Our target today was a sporulation protein of the YlmC/YmxH family from Caldibacillus debilis, and the stretch we worked with may be only one domain of it. The binder was a nanobody, a single antibody domain. Everything I'll describe was computed, not measured: a structure prediction model supplied the poses, and the effect of each sequence change was inferred from how favorably that model judged the interface. Whether any of these proteins binds in reality is unknown.

The target sequence was: MYFFQLQAKEIINMTDGRRLGVVVDLDIEPESGKIKSLIVRKRFSLRNRKDGKEEYVIPWSGILKIGEDVLFVRLNDGGKRKI

The starting nanobody was: QVQLVESGGGLVQAGGSLRLSCAASGSVSIIYSRGWYRQAPGKQRELVAAIFRDGETDYADSVKGRFTISRDNAKNTVYLQMNSLKPGDTAVYYCNLFGENGKELVLYWGQGTQVTVSS

Structure prediction before any mutation:
Amino acid sequence: MYFFQLQAKEIINMTDGRRLGVVVDLDIEPESGKIKSLIVRKRFSLRNRKDGKEEYVIPWSGILKIGEDVLFVRLNDGGKRKI
Amino acid sequence: QVQLVESGGGLVQAGGSLRLSCAASGSVSIIYSRGWYRQAPGKQRELVAAIFRDGETDYADSVKGRFTISRDNAKNTVYLQMNSLKPGDTAVYYCNLFGENGKELVLYWGQGTQVTVSS
Repeated sequence: MYFFQLQAKEIINMTDGRRLGVVVDLDIEPESGKIKSLIVRKRFSLRNRKDGKEEYVIPWSGILKIGEDVLFVRLNDGGKRKI
Repeated sequence: QVQLVESGGGLVQAGGSLRLSCAASGSVSIIYSRGWYRQAPGKQRELVAAIFRDGETDYADSVKGRFTISRDNAKNTVYLQMNSLKPGDTAVYYCNLFGENGKELVLYWGQGTQVTVSS
């Protein structure tokens, strides 16, 4: 799977049933090359210009299911970070 | 647009059973998941069970072996069979539907049904 395909998916937090956005970056462990986390941000729009600066850090272990158009994750409320 | 209506909640003794239903009125082009969530007073809403498009299911650890999610696509309805109920299962139960209409991703929530388990 190419990174562009991963970025095309909408990220759904199954913990609270909310849409988190899309993958914008990866946190990679350089020694192993493993993906530690996905960095997720809401899609930019005029309605959510302020929210476009909020990011979620989703550990790879938090991925529940990878679908064609969506990525289901379990993320507790502590994953949010502000840019 | 789609409306989700939960039913089947009520008061039940510990060890008892309830079956919740969530009927969807209207239609979506694609359903990616149907789920049951619950929220007790003073707590955050939590996932109870989900069923995905391919029929795979996921459960909270606290309900595994006691609760079963199922669906009837012809009736556009999802069910939650709750067995061996405990006082800790007391909450408002909500269903949701995540899907797609045309090119737009959509998320719908029901209004909730109260489940109260007395000891």

Residues were numbered straight along each chain, not by an antibody scheme.

Let me begin with how the starting design sat. The target offered a greasy patch, including Ile12, Met14, Leu64, Val70 and Phe72, ringed by charge: Lys65 and Arg74 on one side, Glu68 and Asp69 on another, with Arg18 and Arg19 nearby. On the binder, Phe52 in CDR2 and Phe98 in CDR3 covered much of the grease. Tyr32 in CDR1 hydrogen-bonded to target Asp69 and lay against Val70. Binder Asp54 and Glu56 formed salt bridges with Lys65, and Asp58 formed one with Arg74. The framework joined in too: the side chains of Tyr37 and Arg45 hydrogen-bonded to the target's backbone at Met14 and Asp16, while Leu47 paired backbone to backbone with Thr15. One oddity was binder Glu100, in CDR3, which sat near target Asp69, negative beside negative.

The first candidate carried two substitutions, serine 33 to glutamate in CDR1 and aspartate 58 to serine in CDR2. With this pair, the binder was predicted to grip the target about the same. Ser33 had rested against target Phe72; Glu33 leaned on Met14 instead. Asp58 had touched Leu64 and paired with Arg74, and Ser58 did neither reliably. An uncharged serine can't replace a salt bridge, yet no cost appeared, and the contacts don't tell us why. The working design stayed as it was.

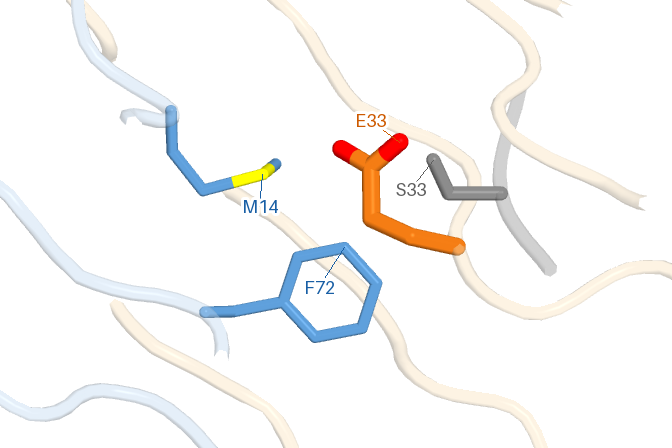
Serine 33 to glutamate, with the old side chain in gray, the new one in orange, and target residues Met14 and Phe72 in blue. These views use one predicted model apiece and draw its polar contacts as dashes; a bond that most other predictions lack is treated as absent in the text.

Next came isoleucine 30 to arginine, also in CDR1. The modelled affinity conferred by this substitution equaled that of the working design. Ile30 had made no lasting contact with the target, whereas Arg30 formed a salt bridge with target Glu68. Opposite charges suit each other, but this pairing perhaps added too little to register. It was not carried forward.

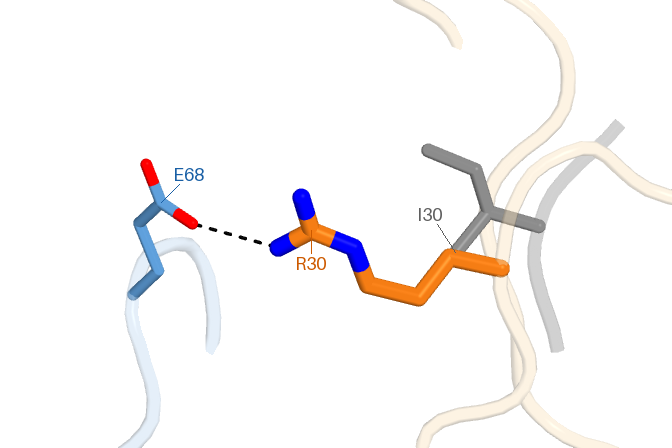
Isoleucine 30 to arginine, shown with target residue Glu68.

The following candidate changed leucine 107 to arginine, near the end of CDR3. Predicted affinity for the target after leucine 107 to arginine: unchanged. Leu107 had only grazed target Gly17. Arg107 reached further, its side chain hydrogen-bonding to the backbone of Gly17 and lying along Arg19. But that put two positive charges close together, and the repulsion may have offset the new hydrogen bond. The working design again stood.

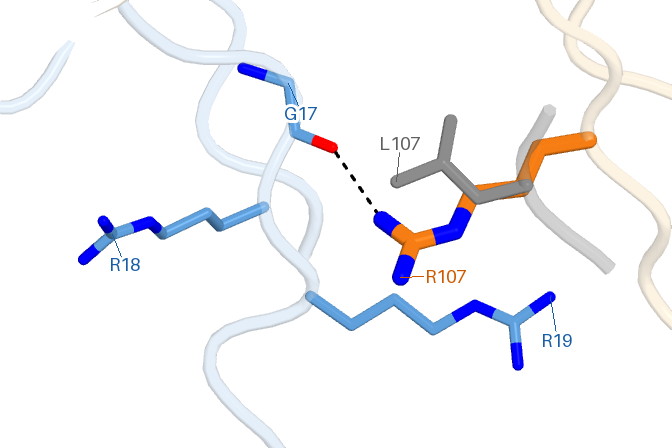
Leucine 107 to arginine, shown with target residues Gly17, Arg18 and Arg19.

Then two CDR3 substitutions arrived together: glutamate 100 to leucine and valine 106 to glycine. The pair likely made the binder, relative to the working design, a tighter one. Remember Glu100, sitting near target Asp69. Leu100 made no firm contact of its own, but the clash of like charges was gone, which may have helped. Val106 had touched nothing consistently, and Gly106 only brushed Arg19. Elsewhere, binder Tyr32 now reached Phe72. Since the two changes came as a pair, we can't say which mattered. Both were carried forward.

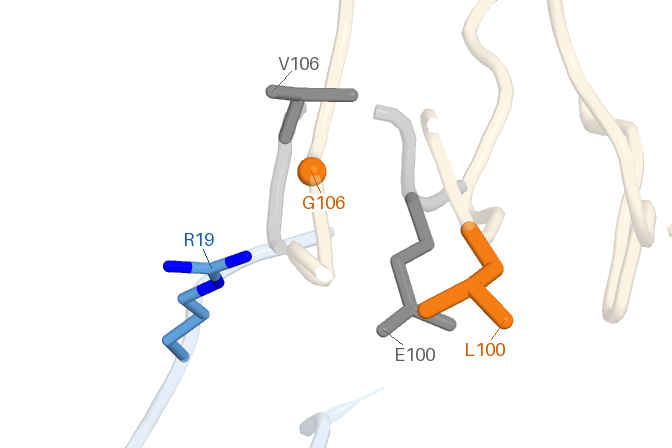
Glutamate 100 to leucine and valine 106 to glycine, shown with target residue Arg19.

On that new background, leucine 105 in CDR3 became phenylalanine. The leucine 105 to phenylalanine variant bound the target better, probably, by the model's reckoning. In the working design, residue 105 held Arg19 through a hydrogen bond from its own backbone, and that bond survived the change. What was new was the side chain: Phe105 lay against target Glu10 and Asp69, where Leu105 had made no firm side-chain contact. The larger aromatic ring probably covered more of the surface. This substitution joined the working design.

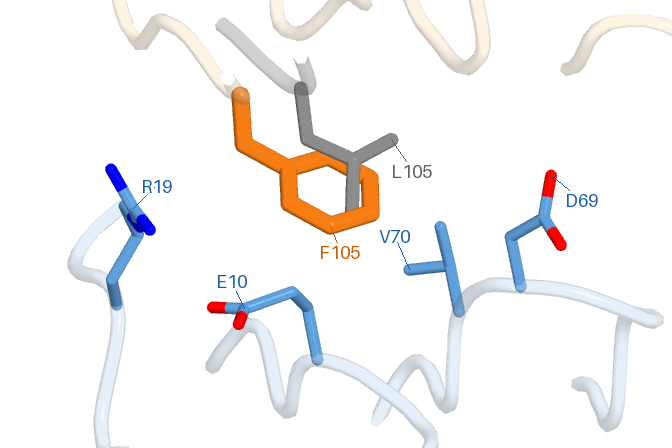
Leucine 105 to phenylalanine, shown with target residues Glu10, Arg19, Asp69 and Val70.

Valine 28 to isoleucine, in CDR1, was next. With it, the binder was predicted to grip the target about the same. Neither Val28 nor Ile28 had a dependable contact with the target, and the rest of the interface held still. One greasy side chain had replaced another, slightly larger, away from the contact surface, so little change was to be expected. Valine stayed.

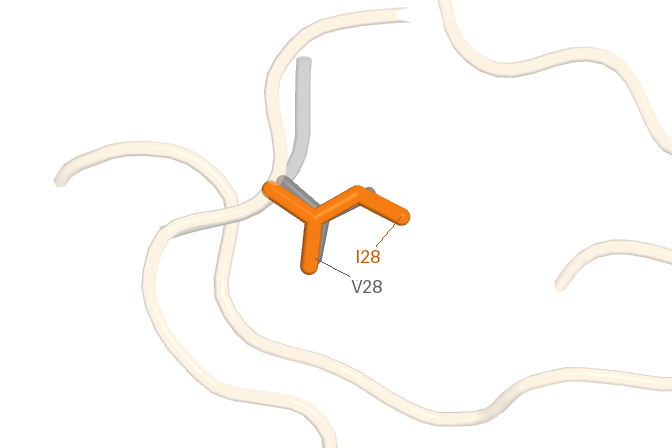
Valine 28 to isoleucine, with no target residue close enough to be drawn.

The next candidate had asparagine 96 to serine, at the start of CDR3. The computed affinity conferred by this substitution exceeded that of the working design. Here the direct contacts explain little: Asn96 had just touched target Gly17, and Ser96 touched nothing firmly. The differences lay elsewhere. Binder Phe98 shifted toward Met14 and Gly17, giving up Glu10 and Arg19, and Tyr32 regained Phe72. The smaller serine may have let the loop settle differently, though that is a guess. Serine 96 was carried forward.

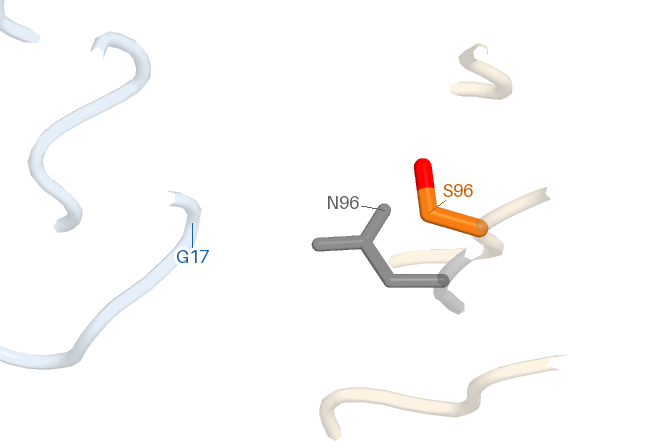
Asparagine 96 to serine, shown with target residue Gly17.

Now an edit we had met before, isoleucine 30 to arginine, on the newer background. Predicted affinity for the target after isoleucine 30 to arginine: sharply reduced. Ile30 had skimmed Asp69; Arg30 formed salt bridges with both Glu68 and Asp69. On paper that looks attractive. Yet binder Tyr32 lost Phe72, and Phe98 lost Met14 and Gly17. The new charge pairs may not have repaid that disturbed greasy packing. Isoleucine 30 remained.

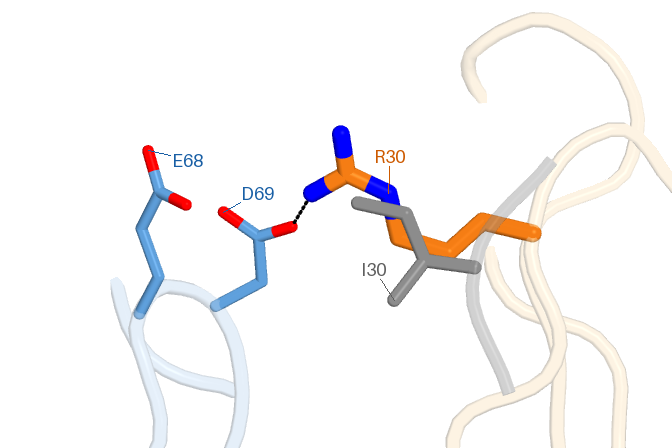
Isoleucine 30 to arginine on the newer background, shown with target residues Glu68 and Asp69.

In CDR2, arginine 53 was changed to glutamate. This substitution likely made the binder, relative to the working design, a much looser one. Neither Arg53 nor Glu53 had a steady partner on the target, so the loss can't be read from position 53 directly. Around it, Tyr32 moved off Phe72, Leu47 off Thr15, and Glu56 kept its salt bridge to Lys65 but no longer lay against it. Why a reversed charge here would do that, the contacts don't say. Arginine 53 was kept.

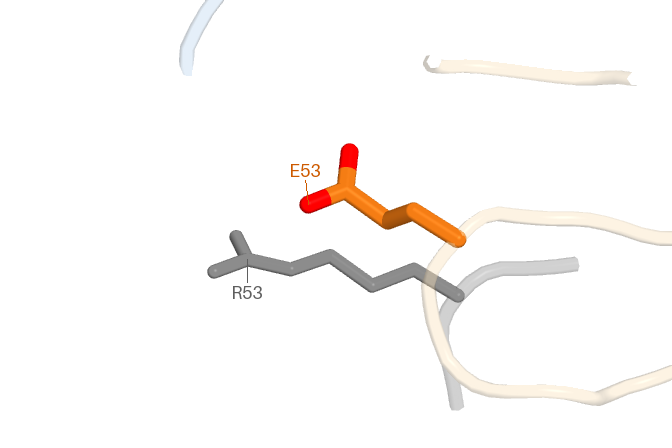
Arginine 53 to glutamate, with no target residue close enough to be drawn.

We returned to CDR1 for serine 33 to alanine. The serine 33 to alanine variant bound the target much worse, probably, according to the model. The local picture barely changed, since Ala33 still rested against Phe72 as Ser33 had. What disappeared was in the framework: Arg45's hydrogen bond to the backbone of Asp16, and Leu47's contacts with Thr15, including the backbone pairing. Losing serine's hydroxyl may have upset the pose indirectly, but no contact shows how. The substitution was dropped.

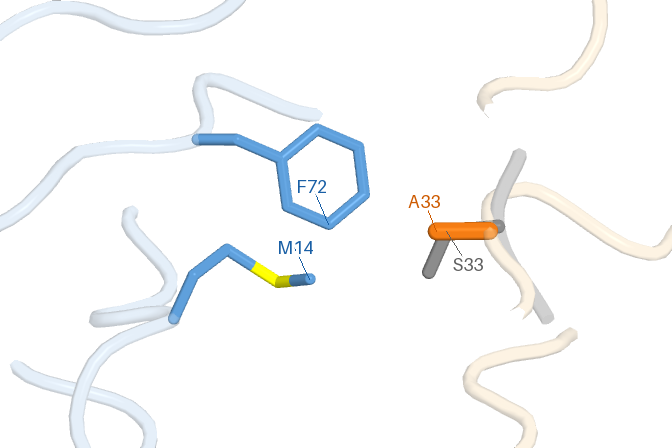
Serine 33 to alanine, shown with target residues Met14 and Phe72.

The same serine 33 to alanine then reappeared alongside glutamate 56 to aspartate in CDR2. With both, this binder was predicted to grip the target worse. The same framework contacts vanished. Asp56 kept the salt bridge to Lys65 but, with its shorter side chain, no longer lay along that lysine. Because alanine 33 alone had already been costly, it probably accounted for much of the damage; the aspartate's share couldn't be separated. Neither change was adopted.

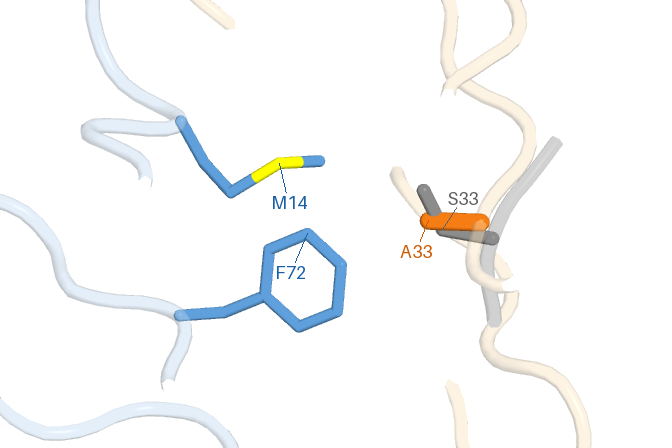
Serine 33 to alanine, from the candidate that also carried glutamate 56 to aspartate, shown with target residues Met14 and Phe72.

Another pair followed: aspartate 58 to leucine in CDR2 and asparagine 101 to alanine in CDR3. The modelled affinity conferred by this pair trailed that of the working design. Asp58 had held Arg74 in a salt bridge, while Leu58 turned to Met14. Residue 101 met nothing firmly before or after. A leucine can't answer arginine's positive charge, which may have contributed, although losing that same bridge had cost nothing visible in the first candidate. Tyr32 also lost Phe72. The working design was unchanged.

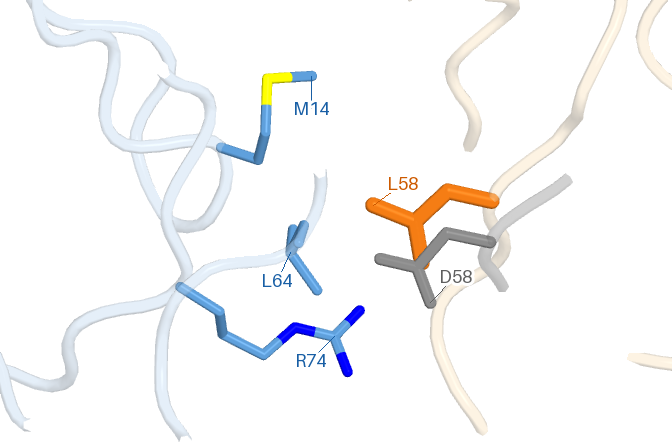
Aspartate 58 to leucine, shown with target residues Met14, Leu64 and Arg74.

Next, phenylalanine 98 to tyrosine, in CDR3, a difference of a single hydroxyl. Predicted affinity for the target after phenylalanine 98 to tyrosine: strongly reduced. Phe98 had nestled against Ile12, Met14, Gly17 and Phe72. Tyr98 kept Ile12 and Phe72 and picked up Val70, but lost Met14 and Gly17. A polar hydroxyl probably sat poorly in such greasy surroundings. Phenylalanine 98 stayed in place.

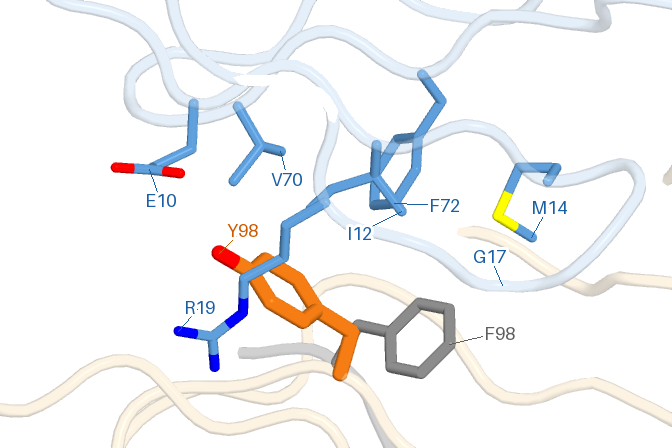
Phenylalanine 98 to tyrosine, shown with target residues including Ile12, Met14, Gly17, Val70 and Phe72.

Then came glutamate 56 to aspartate again, this time with leucine 107 to threonine in CDR3. The pair likely made the binder, relative to the working design, neither tighter nor looser. Asp56 held Lys65 just as Glu56 had, by both salt bridge and packing. Leu107 had spread over Ile12, Arg18 and Arg19; the smaller Thr107 kept only Arg19. That lost coverage perhaps mattered little at this spot. Neither substitution was carried forward.

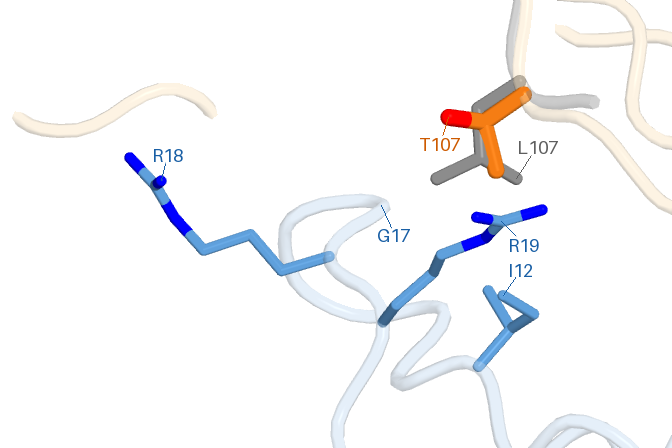
Leucine 107 to threonine, shown with target residues Ile12, Gly17, Arg18 and Arg19.

The next candidate combined tyrosine 32 to lysine in CDR1 with aspartate 58 to threonine in CDR2. This variant bound the target much worse, probably, as the model saw it. Tyr32 had hydrogen-bonded to Asp69 and covered Val70 and Phe72. Lys32 formed a salt bridge with Asp69 but covered neither greasy neighbor. Thr58, meanwhile, merely skimmed Leu64 and Arg74. A charge pair probably couldn't stand in for the aromatic ring, though the change at 58 clouds the verdict. Both were set aside.

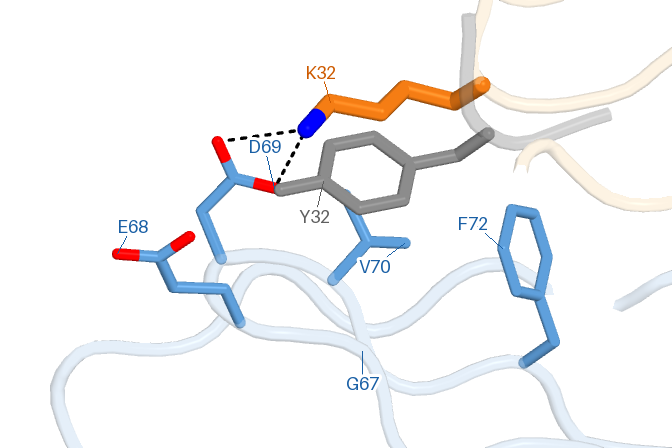
Tyrosine 32 to lysine, shown with target residues Gly67, Glu68, Asp69, Val70 and Phe72.

Back in CDR3, leucine 100 was changed to isoleucine. With it, the binder was predicted to grip the target about the same. Leu100 had by now come to rest against Asp69, and Ile100 did likewise. The two side chains are nearly equal in size and greasiness, which probably explains the tie. Leucine remained.

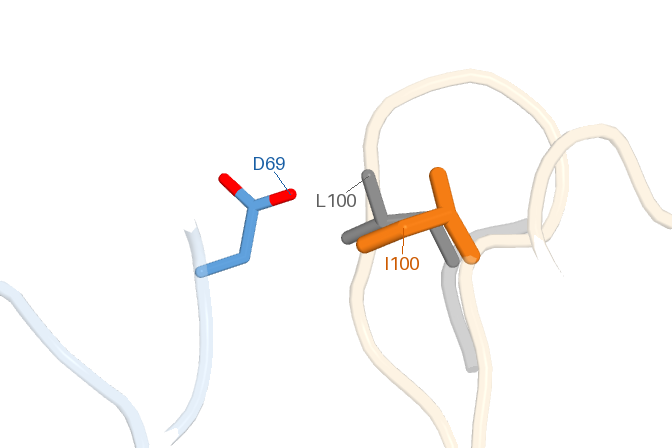
Leucine 100 to isoleucine, shown with target residue Asp69.

Position 32 came up again, with tyrosine 32 to tryptophan. The computed affinity conferred by this substitution equaled that of the working design. Trp32 kept the hydrogen bond to Asp69 and the cover over Val70 and Phe72, and its larger ring system also reached Gly67 and Glu68. That extra reach perhaps brought little because the essentials were already there. Tyrosine was retained.

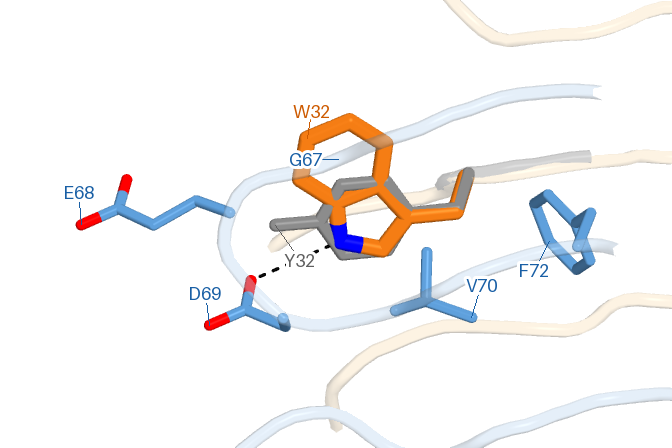
Tyrosine 32 to tryptophan, shown with target residues Gly67, Glu68, Asp69, Val70 and Phe72.

The same position then took tyrosine 32 to phenylalanine. Predicted affinity for the target after tyrosine 32 to phenylalanine: reduced. Phe32 still lay against Asp69, Val70 and Phe72, but without the hydroxyl it had no hydrogen bond to Asp69. That missing bond is the likeliest reason, though Ser33 also lost Phe72 and Leu100 lost Asp69. Tyrosine 32 kept its place.

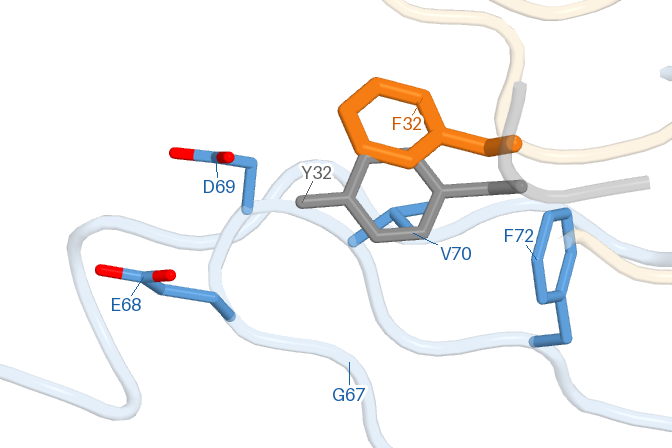
Tyrosine 32 to phenylalanine, shown with target residues Gly67, Glu68, Asp69, Val70 and Phe72.

That closed the series. The best design overall was the one with serine 96, leucine 100, phenylalanine 105 and glycine 106. It was predicted to bind far better than the starting nanobody, with moderate confidence in the modelled interface.

The final sequence was: QVQLVESGGGLVQAGGSLRLSCAASGSVSIIYSRGWYRQAPGKQRELVAAIFRDGETDYADSVKGRFTISRDNAKNTVYLQMNSLKPGDTAVYYCSLFGLNGKEFGLYWGQGTQVTVSS

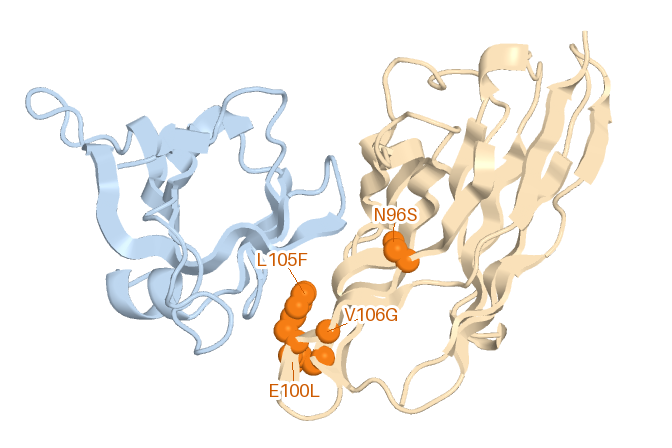
The whole final complex, with the target in pale blue, the binder in pale orange, and the side chains that differ from the start as orange spheres.

So what did this target want from a binder? The predictions favored grease at the center. Position 98 called for phenylalanine, and even tyrosine was costly. Position 105 favored phenylalanine over leucine. Position 32 wanted an aromatic ring that could also hydrogen-bond to Asp69: tyrosine and tryptophan served equally, phenylalanine fell short, and lysine fared badly, albeit in a pair.

Near Asp69, a greasy residue at position 100 looked preferable to glutamate, though that gain arrived together with glycine 106. Facing Lys65, position 56 appeared to need an acid, with aspartate a plausible stand-in for glutamate. Aspartate 58 was worth keeping opposite Arg74, but more tentatively, since its replacements always came in pairs and one pair cost nothing.

The predictions advised against alanine at 33, glutamate at 53, and arginine at 30 on the improved background, even though that arginine made salt bridges. Position 107 was forgiving. Phe52, Asp54 and the framework contacts from Tyr37, Arg45, Leu47 and Trp109 were never varied, so their importance is only suggested by the modelled pose. If I had to leave you with one thought, it would be this: on this surface, a new salt bridge was no substitute for well-placed aromatic packing.